The surface to be covered on this methylated-DNA--[protein]-cysteine S-methyltransferase from Turicimonas mixes aromatic and aliphatic side chains with charged groups and exposed backbone. A binder has to bury the greasy parts without stranding the polar ones away from water. The starting design is a 67-residue minibinder with two helices and two short strands. All structures and binding outcomes here are computed, and none has been measured.

Target sequence: MIKLKKYFLAQGHELALGELDGKLCLSDWIYSKNIKKKAQTLAKTYKTSYQYTDTPLLNEAAKQLDQYFIGRRKVFELPLLLTGTEFQNQVWQMLQNIPYGELWSYKHLAARMGNPEKFRAVANANGKNPLPFIIPCHRVIANNGTLGGYSLGTELKQFLINMEFDAENYEFNLTGE

Starting binder sequence: MRLLTEEEVREQVRERVFRLASNSPVRRTRDGVRVRARRFSSSQLPFLFEMFFQIALRYLEEQREEQ

Predicted structure:
């Protein structure tokens, strides 16, 4: 069974986080029609159903996301189920090698995969990332320096890029004198 | 050592959002491409403030419960 949890960011911006058999497999905005379609498609593929219920993994994922957004986590430690084509999965695996606060071009990412000429296909796969934030597709931009596409919107991609650059020199201070 | 008050959290969040909106250093990708990203517009600031503030409060509340 695919299990989903709501993760609140701000008014009008709430994610569904999903797992299957103890591995994270999907996320999207709750208010997008895409999350229902993604969950139904995945449930059909794995011959199962989906429901909203908390799990230890989904609670841990939410905790790590909180830590990431406040600058206290730079690397996610979560089990992932990559549910794309072989090529898509290779792209999403390579994305995980991009260090926090660093940016690559699509051409550089394609070259790191051994096929620099396939950067357009790499960009397409990057935009279809099923686990934004956790798989850092926001760390890759177009060859001309523009942000390109992002599964949760270009505005959020710009925010994440800026946040990671700022967090190299800033940690949220939770204690006082 | 004590955890921050809600007002102290609000002030840190205000400072961070202001820094993100004001700072636009020239950046390049690992492979040398100059980033053409624009600064945040003033219309984006309320969302950023709400997001950081809510996440920081949630994190702080979890820290209190672990004491």
């Amino acid at each position: 069974m695919i299990k989903l949890k709501k993760y609140f960011l701000a008014q009008g911006h709430e994610l569904a986080l999903g797992e299957l058999d103890g591995k994270l497999c999907l996320s999207d905005w709750i208010y997008s029609k895409n999350i229902k379609k993604k969950a139904q498609t995945l449930a059909k593929t794995y011959k199962t159903s989906y429901q909203y219920t908390d799990t230890p993994l989904l609670n841990e994922a939410a905790k790590q996301l909180d830590q990431y957004f406040i600058g206290r986590r730079k690397v996610f430690e979560l089990p992932l189920l990559l549910t794309g084509t072989e090529f898509q999965n290779q792209v999403w695996q390579m994305l995980q090698n991009i260090p926090y606060g660093e940016l690559w071009s699509y051409k550089h990412l394609a070259a790191r995969m051994g096929n620099p000429e396939k950067f357009r296909a790499v960009a397409n796969a990057n935009g279809k990332n099923p686990l934004p934030f956790i798989i850092p597709c926001h760390r890759v931009i177009a060859n001309n320096g523009t942000l390109g596409g992002y599964s949760l919107g270009t505005e959020l991609k710009q925010f994440l890029i800026n946040m990671e650059f700022d967090a190299e020199n800033y940690e949220f201070n939770l204690t006082g004198e | 050592m004590r955890l921050l008050t809600e007002e102290e959290v609000r002030e840190q969040v205000r400072e961070r959002v202001f820094r993100l909106a004001s700072n636009s250093p020239v950046r390049r990708t690992r492979d040398g491409v100059r980033v053409r990203a624009r600064r945040f517009s003033s219309s984006q600031l309320p969302f950023l403030f709400e997001m950081f503030f809510q996440i920081a409060l949630r994190y702080l509340e979890e820290q209190r419960e672990e004491q």

Each variant is built on the working design, meaning the best so far, and compared with it.

Leu4Phe with Arg39Gln likely leaves predicted complex formation unaffected. In the binder's opening loop, Leu4 rests against target Leu174 and Thr175 and makes a backbone hydrogen bond to Leu174. Phenylalanine spreads across target Asn173 through Gly176 but loses that bond, perhaps an even trade. Binder loop position 39 has no stable contact either way. Neither change is kept.

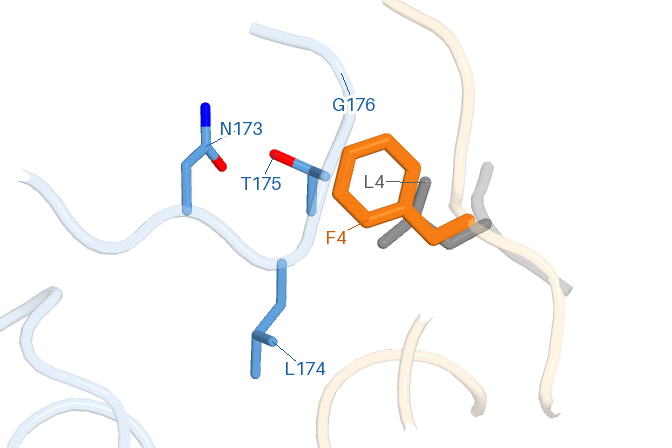
Leu4Phe beside target Asn173 through Gly176, with the old side chain gray, the new one orange and target residues blue. Each close-up shows one of several predicted models, with close polar atoms joined by dashes; the text counts only contacts that most of the models share.

If we introduce Phe47Lys and Glu62Met, both in the second helix, we expect steady binding. Lysine keeps the ring's contact with target His13 but loses Ala10. Methionine removes a negative charge near target Asp66 and only grazes Lys63. Relieved repulsion may offset lost packing, and the working design stands.

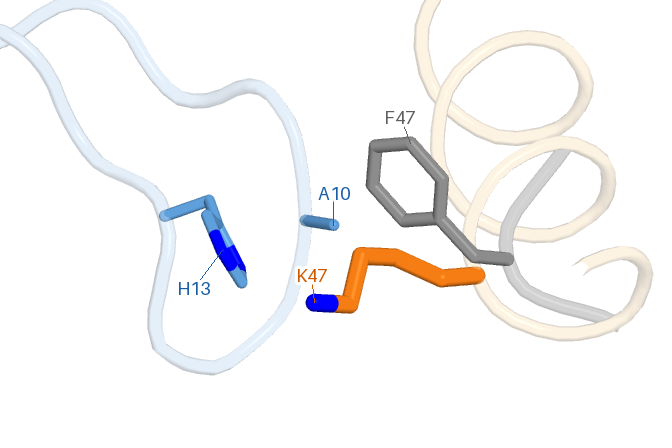
Phe47Lys with target Ala10 and His13.

Our model estimates that Arg38Leu with Glu66Asp does not change binding. The binder's loop residue 38 exchanges a hydrogen bond from its backbone to target Gln158 for packing against Leu147 and Gln158. Binder Glu66, ending the second helix, only brushes target Lys63, so shortening it probably sacrifices little. Both changes are set aside.

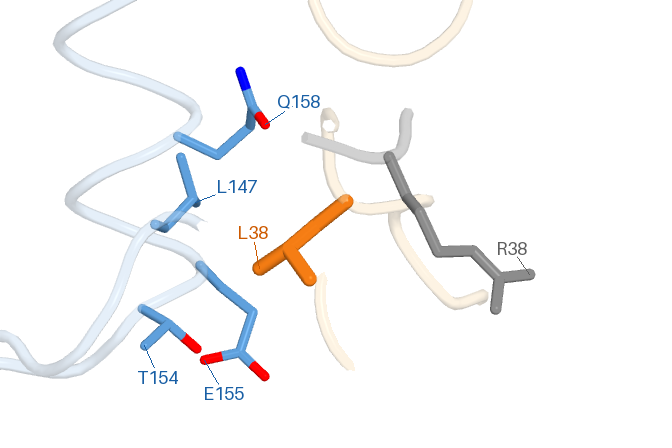
Arg38Leu with target Leu147, Thr154, Glu155 and Gln158.

The modelled interaction of the Arg16His and Leu48Arg variant loses strength against the working design. In the first helix, histidine keeps the contact with target Tyr170 and adds Phe172. In the second, Arg48 lies against target Phe159 as leucine does. The contacts alone do not explain the decline, though placing a charge in a hydrophobic patch could be costly. The pair is dropped.

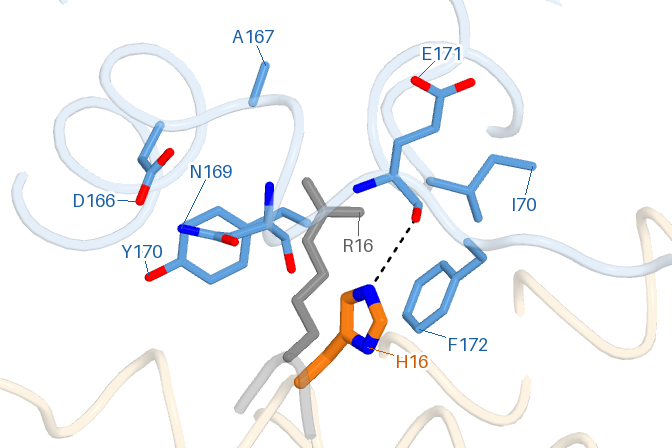
Arg16His with target residues including Asp166, Tyr170 and Phe172.

I'd call Leu4Val with Arg58Phe a predicted loser for binding the target, by a wide margin. Valine preserves leucine's packing and backbone bond. Arg58, in the binder's second helix, forms a salt bridge with target Asp66 and a hydrogen bond to the Phe8 backbone, and phenylalanine can supply neither. That loss is the likelier cause, although the changes are not separated. Neither goes forward.

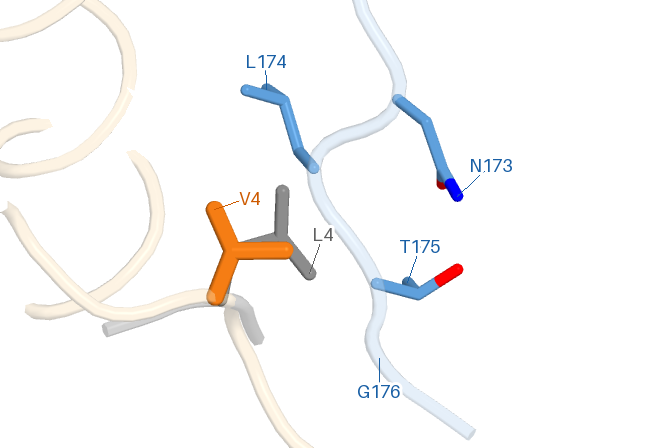
Leu4Val with target Asn173, Leu174, Thr175 and Gly176.

The Met1Gln and Ile55Ala mutant is expected to bind the target more avidly than the working design. Glutamine keeps the terminal contact with target Thr175, and alanine, in the second helix, still meets target Asp66 and Phe69. Nearby, binder Arg58 gains a hydrogen bond to target Tyr7, and binder Glu50 reaches target Phe8. A smaller residue at 55 may let the helix settle closer, but credit belongs to the pair. Both enter the working design.

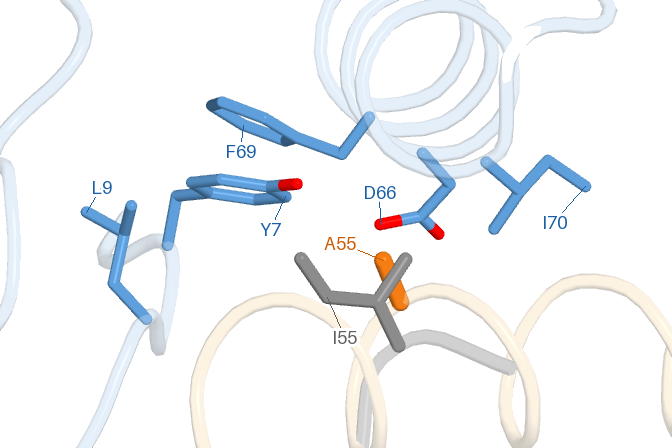
Ile55Ala with target Tyr7, Leu9, Asp66, Phe69 and Ile70.

Arg16His with Arg27Lys likely makes no difference to modelled complex formation. Histidine stays against target Tyr170 but loses the bond to its backbone and the contact with Phe172. In the first strand, lysine gives up arginine's hold on target Gly101, Leu103 and Phe165. New polar contacts elsewhere with target Glu155 may compensate. Neither change is kept, but tolerance of His16 here points to Leu48Arg as the earlier liability.

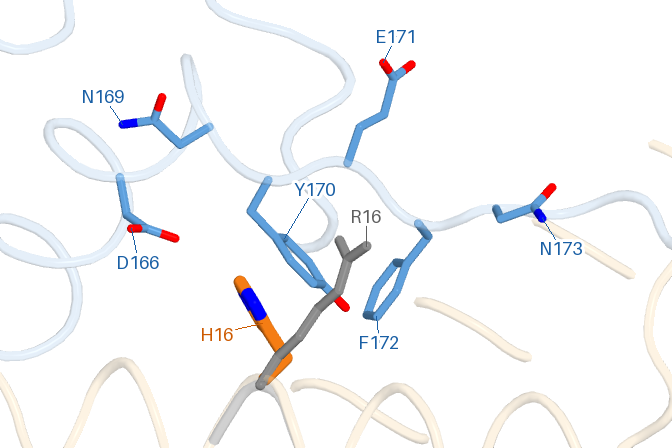
Arg16His with target Asp166 and Asn169 through Asn173.

If we introduce Ala21Leu and Met51Gln, the prediction is much looser binding. Position 21, in the binder's first helix, makes no lasting contact before or after. Met51, in its second helix, sits among target Leu9, Phe69 and Leu156. Glutamine loses Leu156 and brings an amide into nonpolar surroundings, where it probably sheds water without finding hydrogen-bond partners. The variant is discarded.

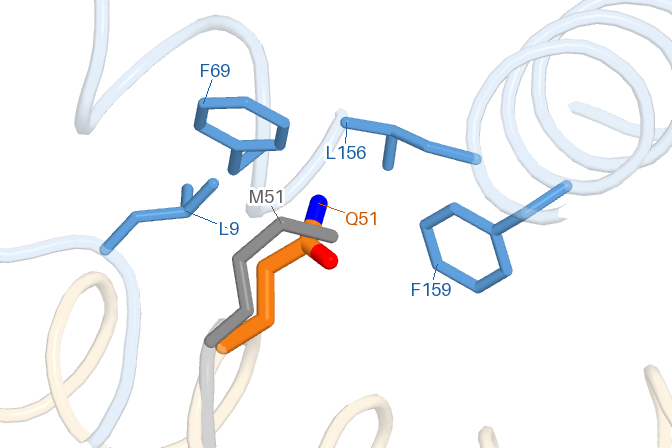
Met51Gln with target Leu9, Phe69, Leu156 and Phe159.

Our model estimates that Ala37Leu with Met51Ile boosts binding. The binder's loop residue Ala37 hardly reaches target Gln158, whereas leucine extends onto Ile161 and Asn162. Isoleucine keeps target Leu9 and Phe69 and swaps Leu156 for Phe159. Added loop packing and a still nonpolar residue at 51 plausibly both suit the surface, though their shares are unknown. Both join the working design.

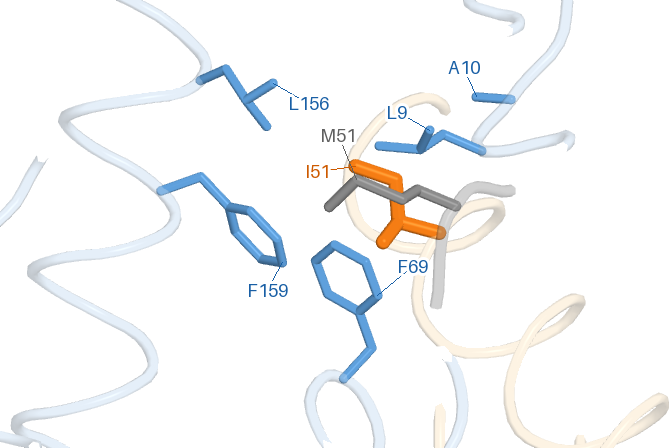
Met51Ile with target Leu9, Ala10, Phe69, Leu156 and Phe159.

The computed interaction of the Arg16Ala and Phe47Met variant keeps the strength of the working design. Alanine forfeits a salt bridge to target Asp166 and a bond to the Met163 backbone, yet still touches Tyr170 and Phe172. Methionine retains target His13 and Glu155 while releasing Ala10 and Leu156. The arginine's polar contacts appear dispensable, but neither change is adopted.

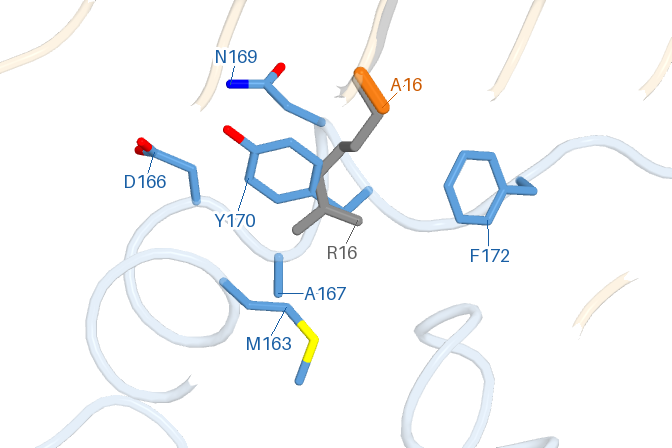
Arg16Ala with target residues including Met163, Asp166, Tyr170 and Phe172.

I'd call Thr29His with Asp31Trp a loser for predicted binding. Thr29, in the binder's first strand, nestles against target Leu103, Trp104 and Ile141, while histidine finds no stable contact. In the adjoining loop, tryptophan meets target Trp104 and His108 but loses aspartate's hydrogen bonds to Ser105. The backbone bond from binder Arg30 to target Leu103 also goes, suggesting that the added bulk unseats this turn. The pair is rejected.

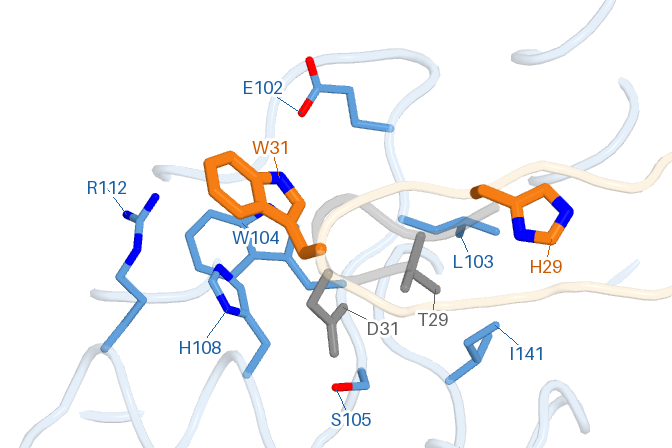
Thr29His and Asp31Trp with target residues including Leu103, Trp104, Ser105, His108 and Ile141.

The Ser24Asn and Phe47Met mutant should, by prediction, bind just as the working design does. Binder loop residue 24 has no settled contact in either form. Of phenylalanine's target partners, Ala10, His13, Glu155 and Leu156, methionine now keeps only His13, again suggesting that the ring is optional. Nothing is carried forward.

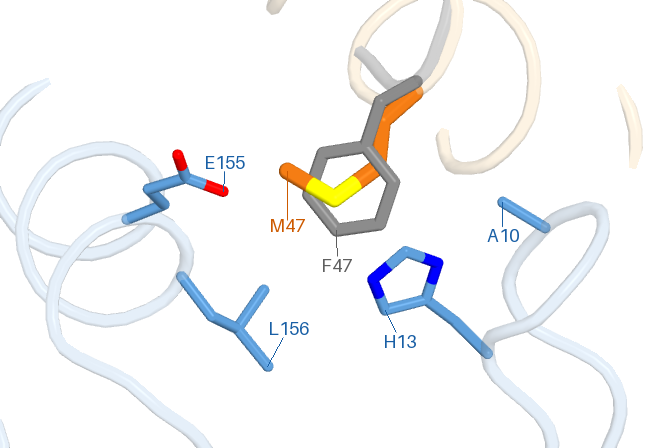
Phe47Met with target Ala10, His13, Glu155 and Leu156.

Leu3Trp with Glu50Leu likely disfavors complex formation in the model. Tryptophan turns the opening loop's glancing contact with target Leu174 and Thr175 into fuller packing. In the second helix, leucine keeps target Ala10 but loses Phe8 and glutamate's hydrogen bond to the Gln11 backbone. That exposed backbone may need a polar partner, though tryptophan could also be responsible. Both changes are dropped.

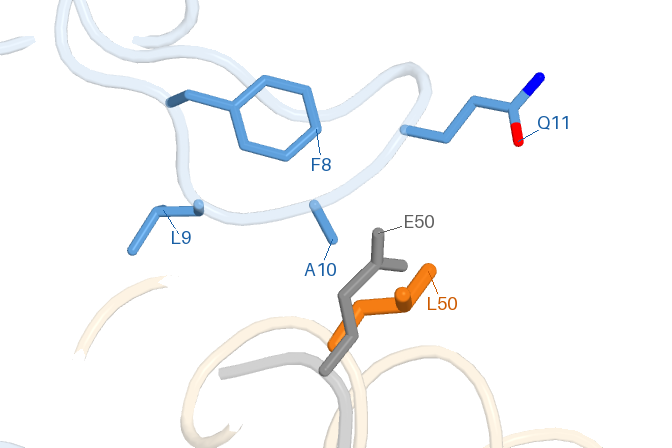
Glu50Leu with target Phe8, Leu9, Ala10 and Gln11.

If we introduce Gln1Leu and Arg2Leu, we expect binding to hold steady. Binder residue 1 still leans on target Thr175. Residue 2 loses its backbone bond and packing with target Gly176 and merely skims Leu174 and Thr175. These contacts join two chain ends, which may be too flexible to contribute much. The working design is unchanged.

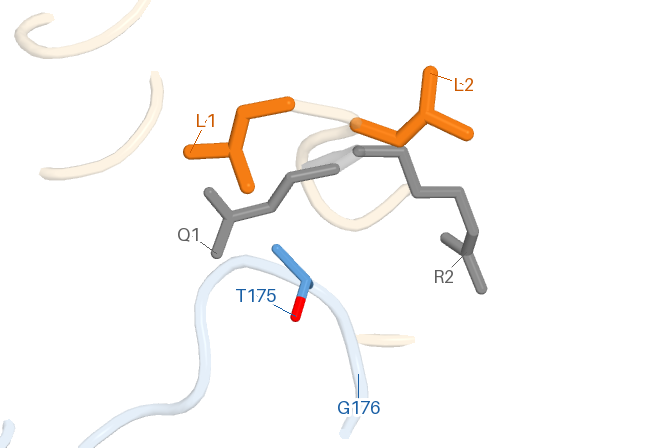
Gln1Leu and Arg2Leu with target Thr175 and Gly176.

Our model estimates that Glu15Asp with Tyr59Ala leaves binding about the same. Position 15, in the binder's first helix, has no persistent contact either way. Tyr59, in its second helix, covers target Gln67, Ile70, Arg72 and Leu174, whereas alanine only brushes Asp66, Ile70 and Leu174. The contacts do not explain why so much packing can be spared. Neither change is kept.

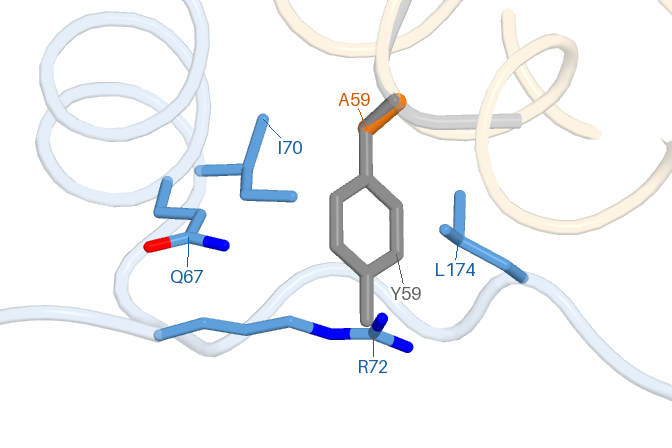
Tyr59Ala with target Gln67, Ile70, Arg72 and Leu174.

The best design overall carries Met1Gln, Ala37Leu, Met51Ile and Ile55Ala. It is predicted to bind better than the starting design, with a confidently modelled interface.

Final binder sequence: QRLLTEEEVREQVRERVFRLASNSPVRRTRDGVRVRLRRFSSSQLPFLFEIFFQAALRYLEEQREEQ

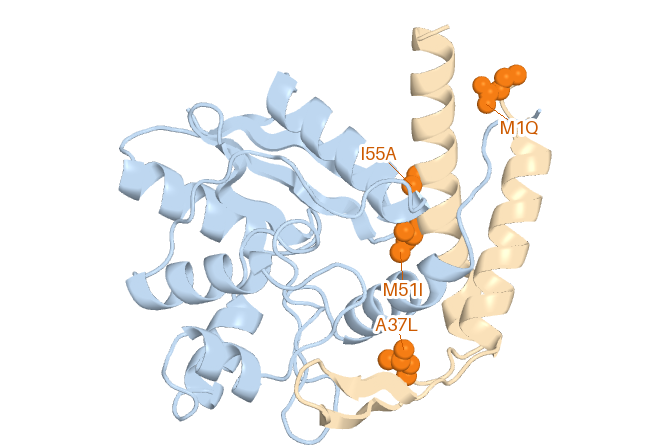
The whole final complex, with the target pale blue, the binder pale orange and side chains that differ from the start as orange spheres.

With the caution that every change is tested in a pair, the predictions favor a second helix that presents nonpolar side chains to target Leu9, Phe69 and Phe159. Binder Leu48, Ile51 and Phe52 fill this role, with a small alanine nearby at 55. They also favor polar partners around that patch: binder Arg58 for target Asp66, Tyr7 and the Phe8 backbone, and binder Glu50 for the target's Gln11 backbone. Beyond the helix, they favor binder Leu37 against target Ile161 and Asn162, and the compact binder residues Thr29 and Asp31 along target Leu103 through Ser105.

Binder positions 1, 2, 16, 27, 47 and 59 appear more forgiving despite their contacts. What the predictions argue against is a charge at binder position 48, a polar amide at 51, bulky rings at 29 and 31 together, and hydrophobic replacements for the hydrogen-bonding side chains at 50 and 58.